Researcher: How does a small binder grip a site where exposed backbone and charged side chains lie among nonpolar patches? The target is a heme-degrading domain-containing protein from Micrococcaceae.

Target sequence: MEGSLEASIARIEAEVRELQFPGFSLDDALNLGLLLVELGKERSLPIAIDITKGEQVLFHVALPGATPDNGHWIRAKQRTAARYEVPSLLVGLRGRLGGGRIEDNAWFDQSRYAAHGGAFPIYVTGVGAVATVTVSGLPQLQDHDLVVEALRDILGSSLRD

Starting minibinder, 63 residues: MVKVTVEGKEFEFPKGTPVNNVVEHYEHAFGIDFEIDEEEALLITEEAIKKVAEEVAEFLRRQ

A model of the two together, with the target as the first chain:
């Protein structure tokens, strides 16, 4: 990710506006999860992948090279994305606008939340955020960008129609 | 296990953990965004993990 903080924020905000589902079924969750597995395997990425709706896990896998900490960070990034209803990267970037970091605030519980890239809400047009897709195992910008790539792939032809 | 200390924080990684996964650990520990080269990202050696630790330490000192 290059450019100013404000440019990065604007890019993620544009991704949020772009990446909207007409609905989100269990089959959609399965297909999205399998696409991420395919990308991870083809590129030898040491990632864990999760799709969760509220308390219901819809998809979860750890690929070779992932560590137990990746599972912890999936839940932490997922909590952040669910709490703020935006990508976890965007929470972190916005927290830096004042010159500090959201993690520096005493009220931000780093044992449960992580404002790092890799969690992205599943938005349904007319409804809002209904689930979260999360990747952990790469530097945070790559975690975020992999999720965006998969979402864009699933939605790309539909969004142009 | 590969043991590394960066800026007073200790880390342990299973042998063979790729550098790109290791970098995410450092990012969480220090609240940073750290880029690595594509050639470095998939290296699995103890030397590579420790080299990236030195790069992260230098990055932190420059903030």

Modeller: It has to cover those patches while giving buried polar groups new partners in place of water. The structures and binding effects here are all predictions and may be mistaken.

Researcher: Each candidate is compared with the incumbent, the best design so far. What do the binder changes H25K and L42K do together?

Modeller: Computed binding goes down sharply. H25, in the first helix, hydrogen-bonds to target T67 and D69 and rests against W73. L42, in the second helix, only grazes target R43 and S44. The candidate has no reliable placement, and the two effects cannot be separated.

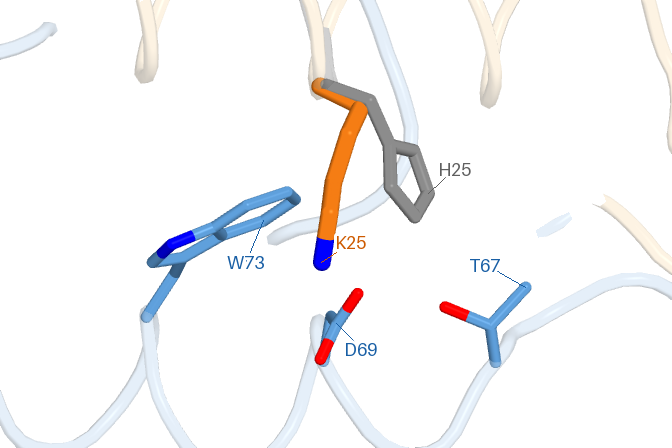
H25K overlaid on the incumbent's pose near target T67, D69 and W73, with the old side chain gray, the new one orange and target residues blue. These views use one predicted model apiece and draw its polar contacts as dashes; the description keeps to bonds found in a majority of the models.

Researcher: What about F34Q?

Modeller: The calculation strongly disfavors it. This loop phenylalanine hardly reaches target P139, yet with glutamine the binder's position becomes uncertain. Perhaps the ring supports the binder's own fold.

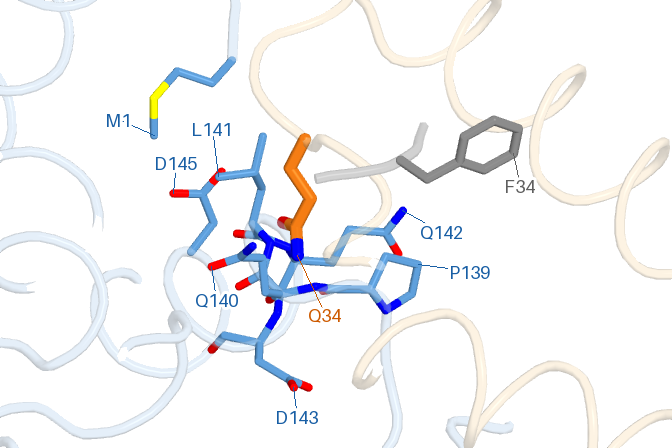
F34Q overlaid on the incumbent's pose near target P139, Q140 and L141.

Researcher: And H28S?

Modeller: Computed binding falls a long way. The first-helix histidine lies against target W73 and H116, and no dependable complex emerges with serine, which is probably too small to cover those rings.

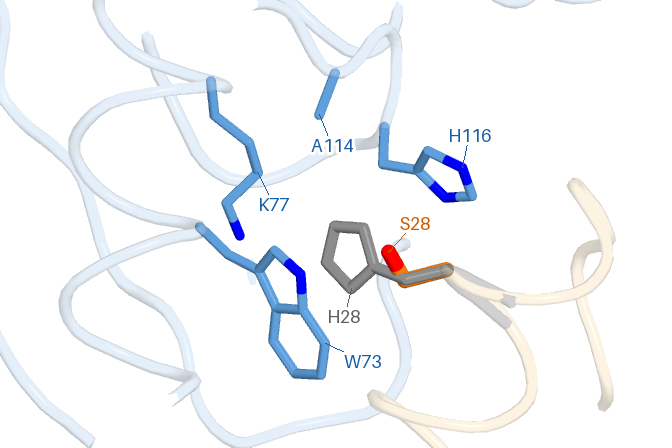
H28S overlaid on the incumbent's pose near target W73 and H116.

Researcher: How does N21Q fare with D33T?

Modeller: The pair is heavily disfavored by the calculation. N21, in the first helix, hydrogen-bonds to target N70 and the backbone of P46 and G137, while loop residue D33 touches target L141. The new arrangement is unclear, and neither change can be singled out.

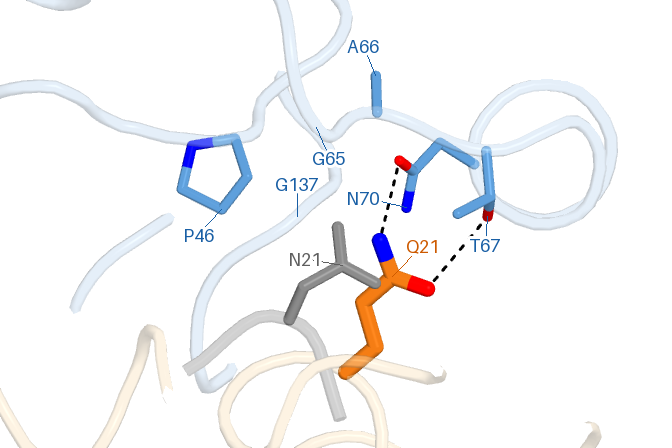
N21Q beside target P46, N70 and G137.

Researcher: What happens with N20G and H25K?

Modeller: Computed binding goes up, making this the incumbent. In the first helix, N20 leaned on target P46 and L138, whereas glycine just brushes G137 through P139. K25 gives up histidine's hydrogen bonds but forms a salt bridge with target D69 and still meets W73. Lysine suits an acid beside an aromatic ring, and glycine may let the helix settle differently, but the credit belongs to the pair.

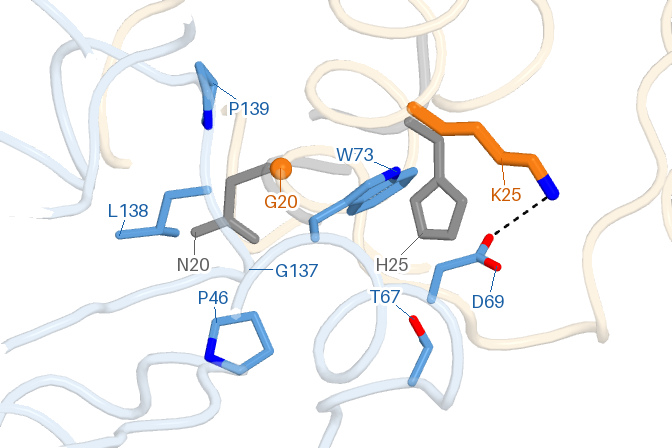
N20G and H25K among target P46, D69, W73 and L138.

Researcher: On that background, what about D33H with L42V?

Modeller: Computed binding drops steeply. In the incumbent, D33 sits against target Q140 and L141, and L42 against target L45. One becomes bulkier and the other shorter, but without a trustworthy complex the cause stays open.

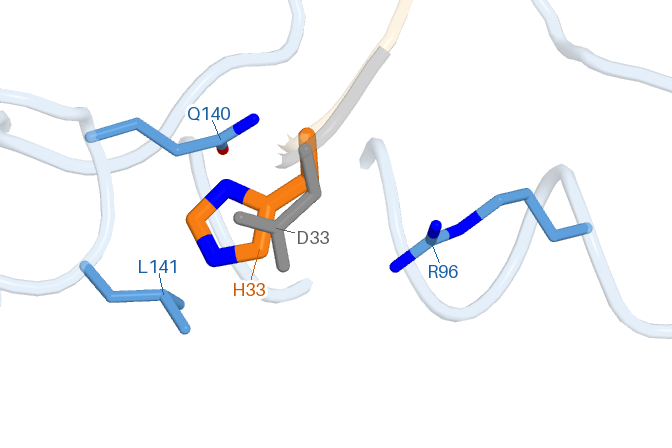
D33H overlaid on the incumbent's pose near target R96, Q140 and L141.

Researcher: What does E24D do?

Modeller: It is strongly disfavored by the calculation, with no settled placement. From the first helix, E24 forms a salt bridge with target K77, hydrogen-bonds to S136 and the backbone of G137 and L138, and lies against W73. Aspartate keeps the charge but is one carbon shorter, probably too short for that network.

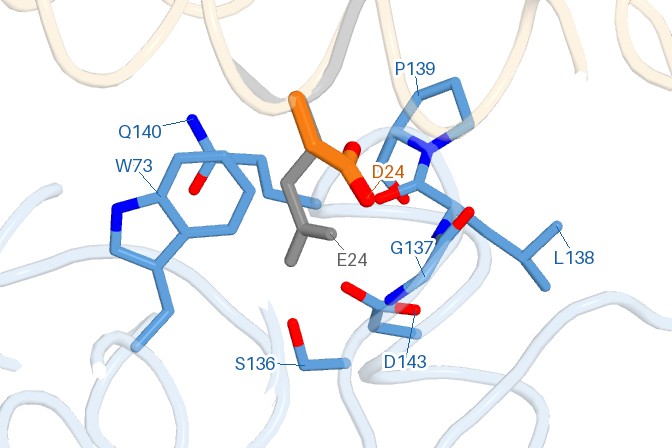
E24D overlaid on the incumbent's pose near target W73, S136, G137 and L138.

Researcher: And L42F?

Modeller: Computed binding goes down by a wide margin. Leucine touches target L45, whereas phenylalanine leaves the docking uncertain. Being nonpolar is apparently not enough here.

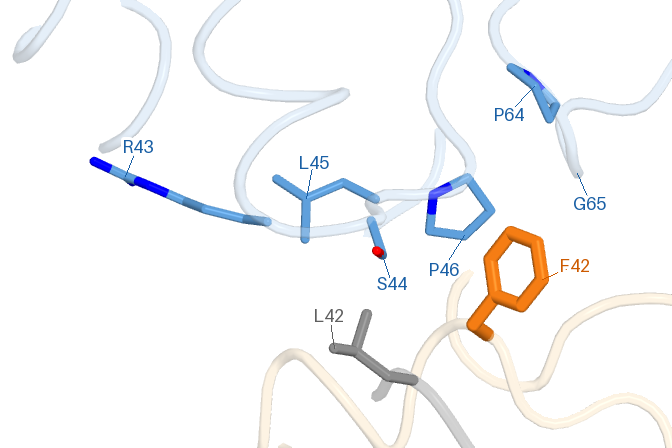
L42F beside target S44, L45 and P46.

Researcher: How about E27Q?

Modeller: The calculation disfavors it greatly. Like the glutamate, this first-helix glutamine contacts target P139 and Q140 and hydrogen-bonds to the Q140 backbone. Elsewhere, binder I32 loses its backbone bond to target Q140, and binder D33 trades target L141 for a salt bridge with R96. The charge may help position the binder's loop, though these shifts hardly explain so large a loss.

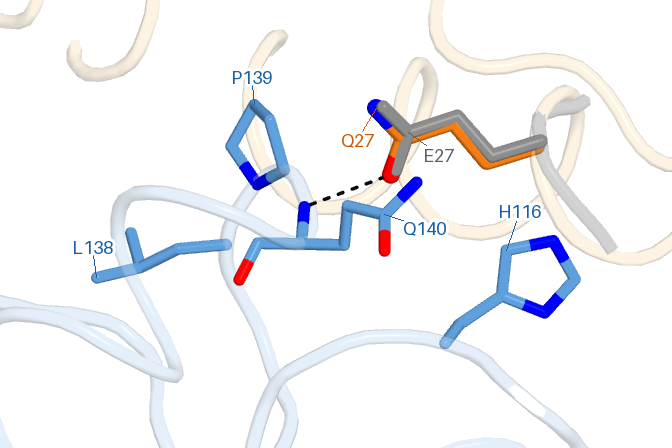
E27Q beside target P139 and Q140.

Researcher: What comes of P18A with F34D?

Modeller: Computed binding is much lower, and no convincing complex forms. P18, in the loop before the first helix, meets target P46 and G65 in the starting design, while F34 has little target contact. Losing proline's rigidity or replacing an aromatic ring with a charge could each be responsible.

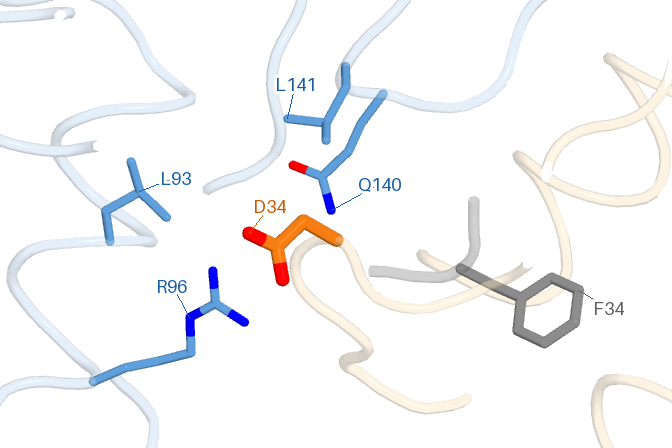
F34D overlaid on the incumbent's pose near target R96, Q140 and L141.

Researcher: And E27L?

Modeller: Computed binding goes far down, leaving the placement unresolved. Leucine's side chain cannot make glutamate's hydrogen bond to the target Q140 backbone. Since glutamine keeps that bond and also loses, the carboxylate itself seems to matter.

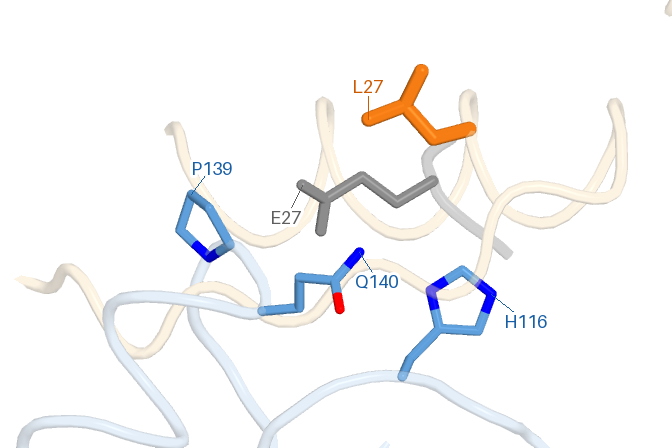
E27L overlaid on the incumbent's pose near target P139 and Q140.

Researcher: What about G20L?

Modeller: It is sharply disfavored by the calculation, which finds no credible arrangement. Glycine skims target G137, L138 and P139, so leucine plausibly crowds that loop.

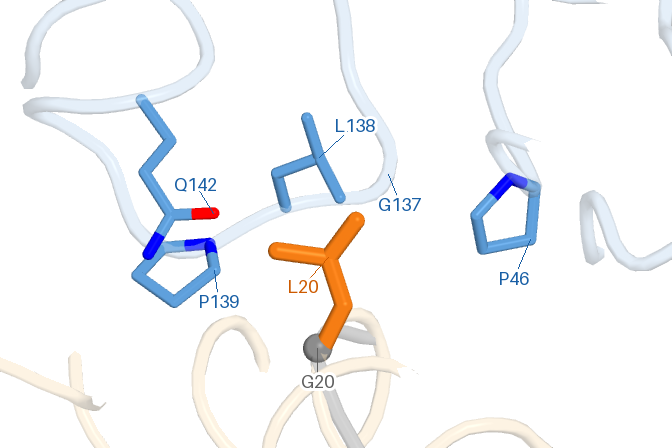
G20L overlaid on the incumbent's pose near target G137, L138 and P139.

Researcher: How does L42M fare?

Modeller: Computed binding declines greatly. Methionine extends leucine's contact with target L45 to S44 and P46. Binder E38 and D33 gain salt bridges to target R43 and R96, respectively, while binder E24 loses its bond to the target L138 backbone. The contacts do not explain the loss, and a broader interface need not be a better one.

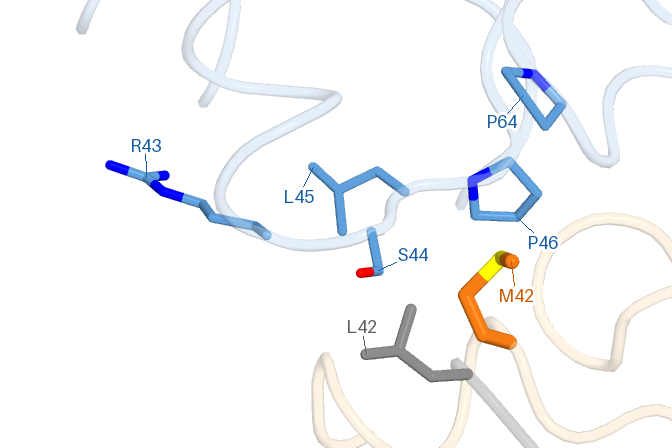
L42M beside target S44, L45 and P46.

Researcher: And L42W?

Modeller: The calculation strongly disfavors it. Leucine's contact with target L45 gives way to an uncertain complex. With phenylalanine and methionine also losing, leucine's shape may suit this spot or the binder's own fold.

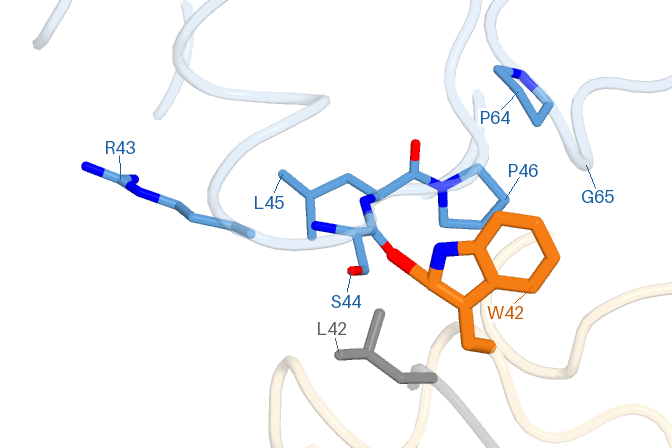
L42W beside target S44, L45 and P46.

Researcher: What does N21L do?

Modeller: Computed binding plunges, with no reliable docking. In the incumbent, N21 hydrogen-bonds to target T67 and N70. Leucine is similar in size but lacks the amide, probably leaving those polar groups unpaired.

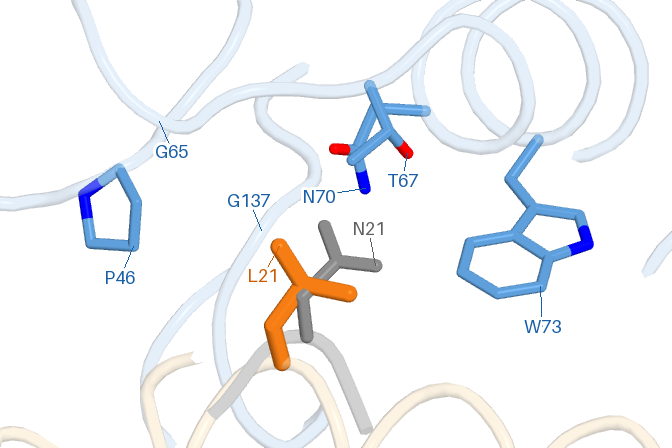
N21L beside target T67, N70 and G137.

Researcher: What about N21Q alone?

Modeller: The calculation favors it, and it becomes the incumbent. Glutamine keeps the bond to target N70 and exchanges the one to T67 for bonds to the P46 and G65 backbone, suggesting that a longer amide reaches more partners. Binder E24 regains a bond to target N70 but loses the one to L138, and binder L42 leaves target L45.

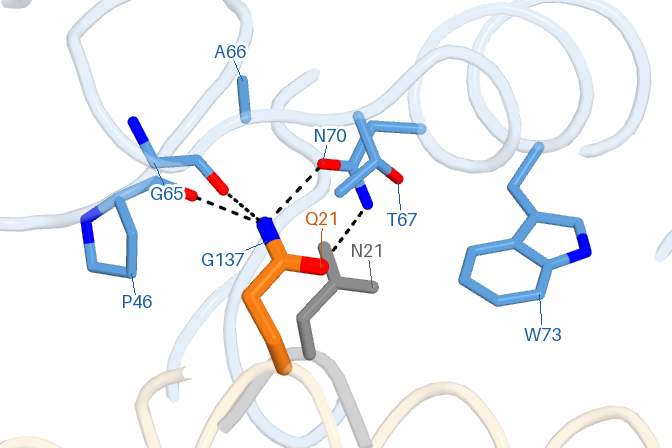
N21Q beside target P46, G65, T67 and N70.

Researcher: And D33T alone?

Modeller: Computed binding goes up, so this change is carried forward too. Threonine keeps aspartate's contacts with target Q140 and L141 and adds a hydrogen bond to Q140. Its hydroxyl and methyl seem suited to an amide beside a leucine. N21Q and D33T lose together on the starting design, so their benefit apparently depends on N20G, H25K or both.

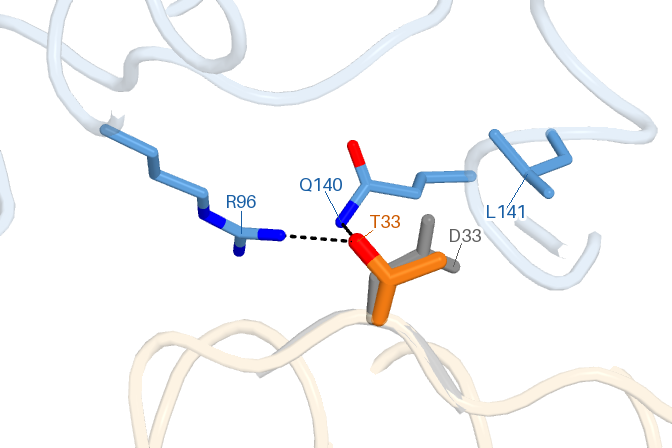
D33T beside target R96, Q140 and L141.

Researcher: Which design is best overall?

Modeller: The one carrying N20G, N21Q, H25K and D33T. Its computed binding is far above the starting design's, and its interface is confidently predicted.

Final sequence: MVKVTVEGKEFEFPKGTPVGQVVEKYEHAFGITFEIDEEEALLITEEAIKKVAEEVAEFLRRQ

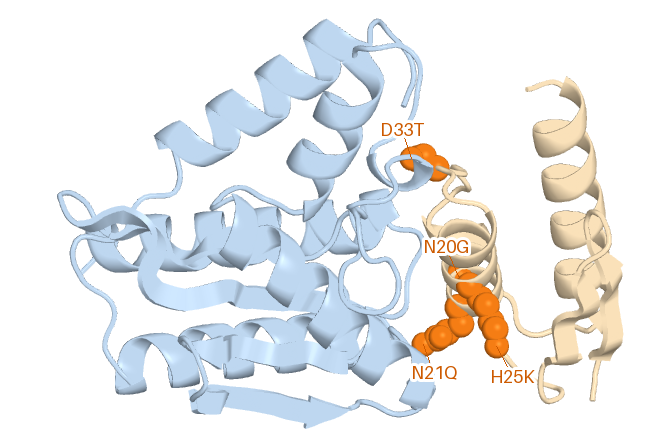
The final complex, with the target pale blue, the binder pale orange and side chains that differ from the start as orange spheres.

Researcher: So what does this target want from a binder?

Modeller: The predictions favor an interface carried by the first helix and the following loop. On the helix, they favor a long amide at binder position 21 for target N70 and nearby backbone, glutamate at 24 for target K77 and S136, glutamate at 27 by target Q140, and histidine at 28 against target W73 and H116. Glycine at 20 and lysine at 25, facing target D69, are favored as a pair. With those in place, loop position 33 prefers threonine against target Q140 and L141.

The predictions also favor keeping binder F34 and L42, despite their sparse target contacts. They argue against bulk at 20, leucine at 21, shorter side chains at 24 or 28, and removing the charge at 27.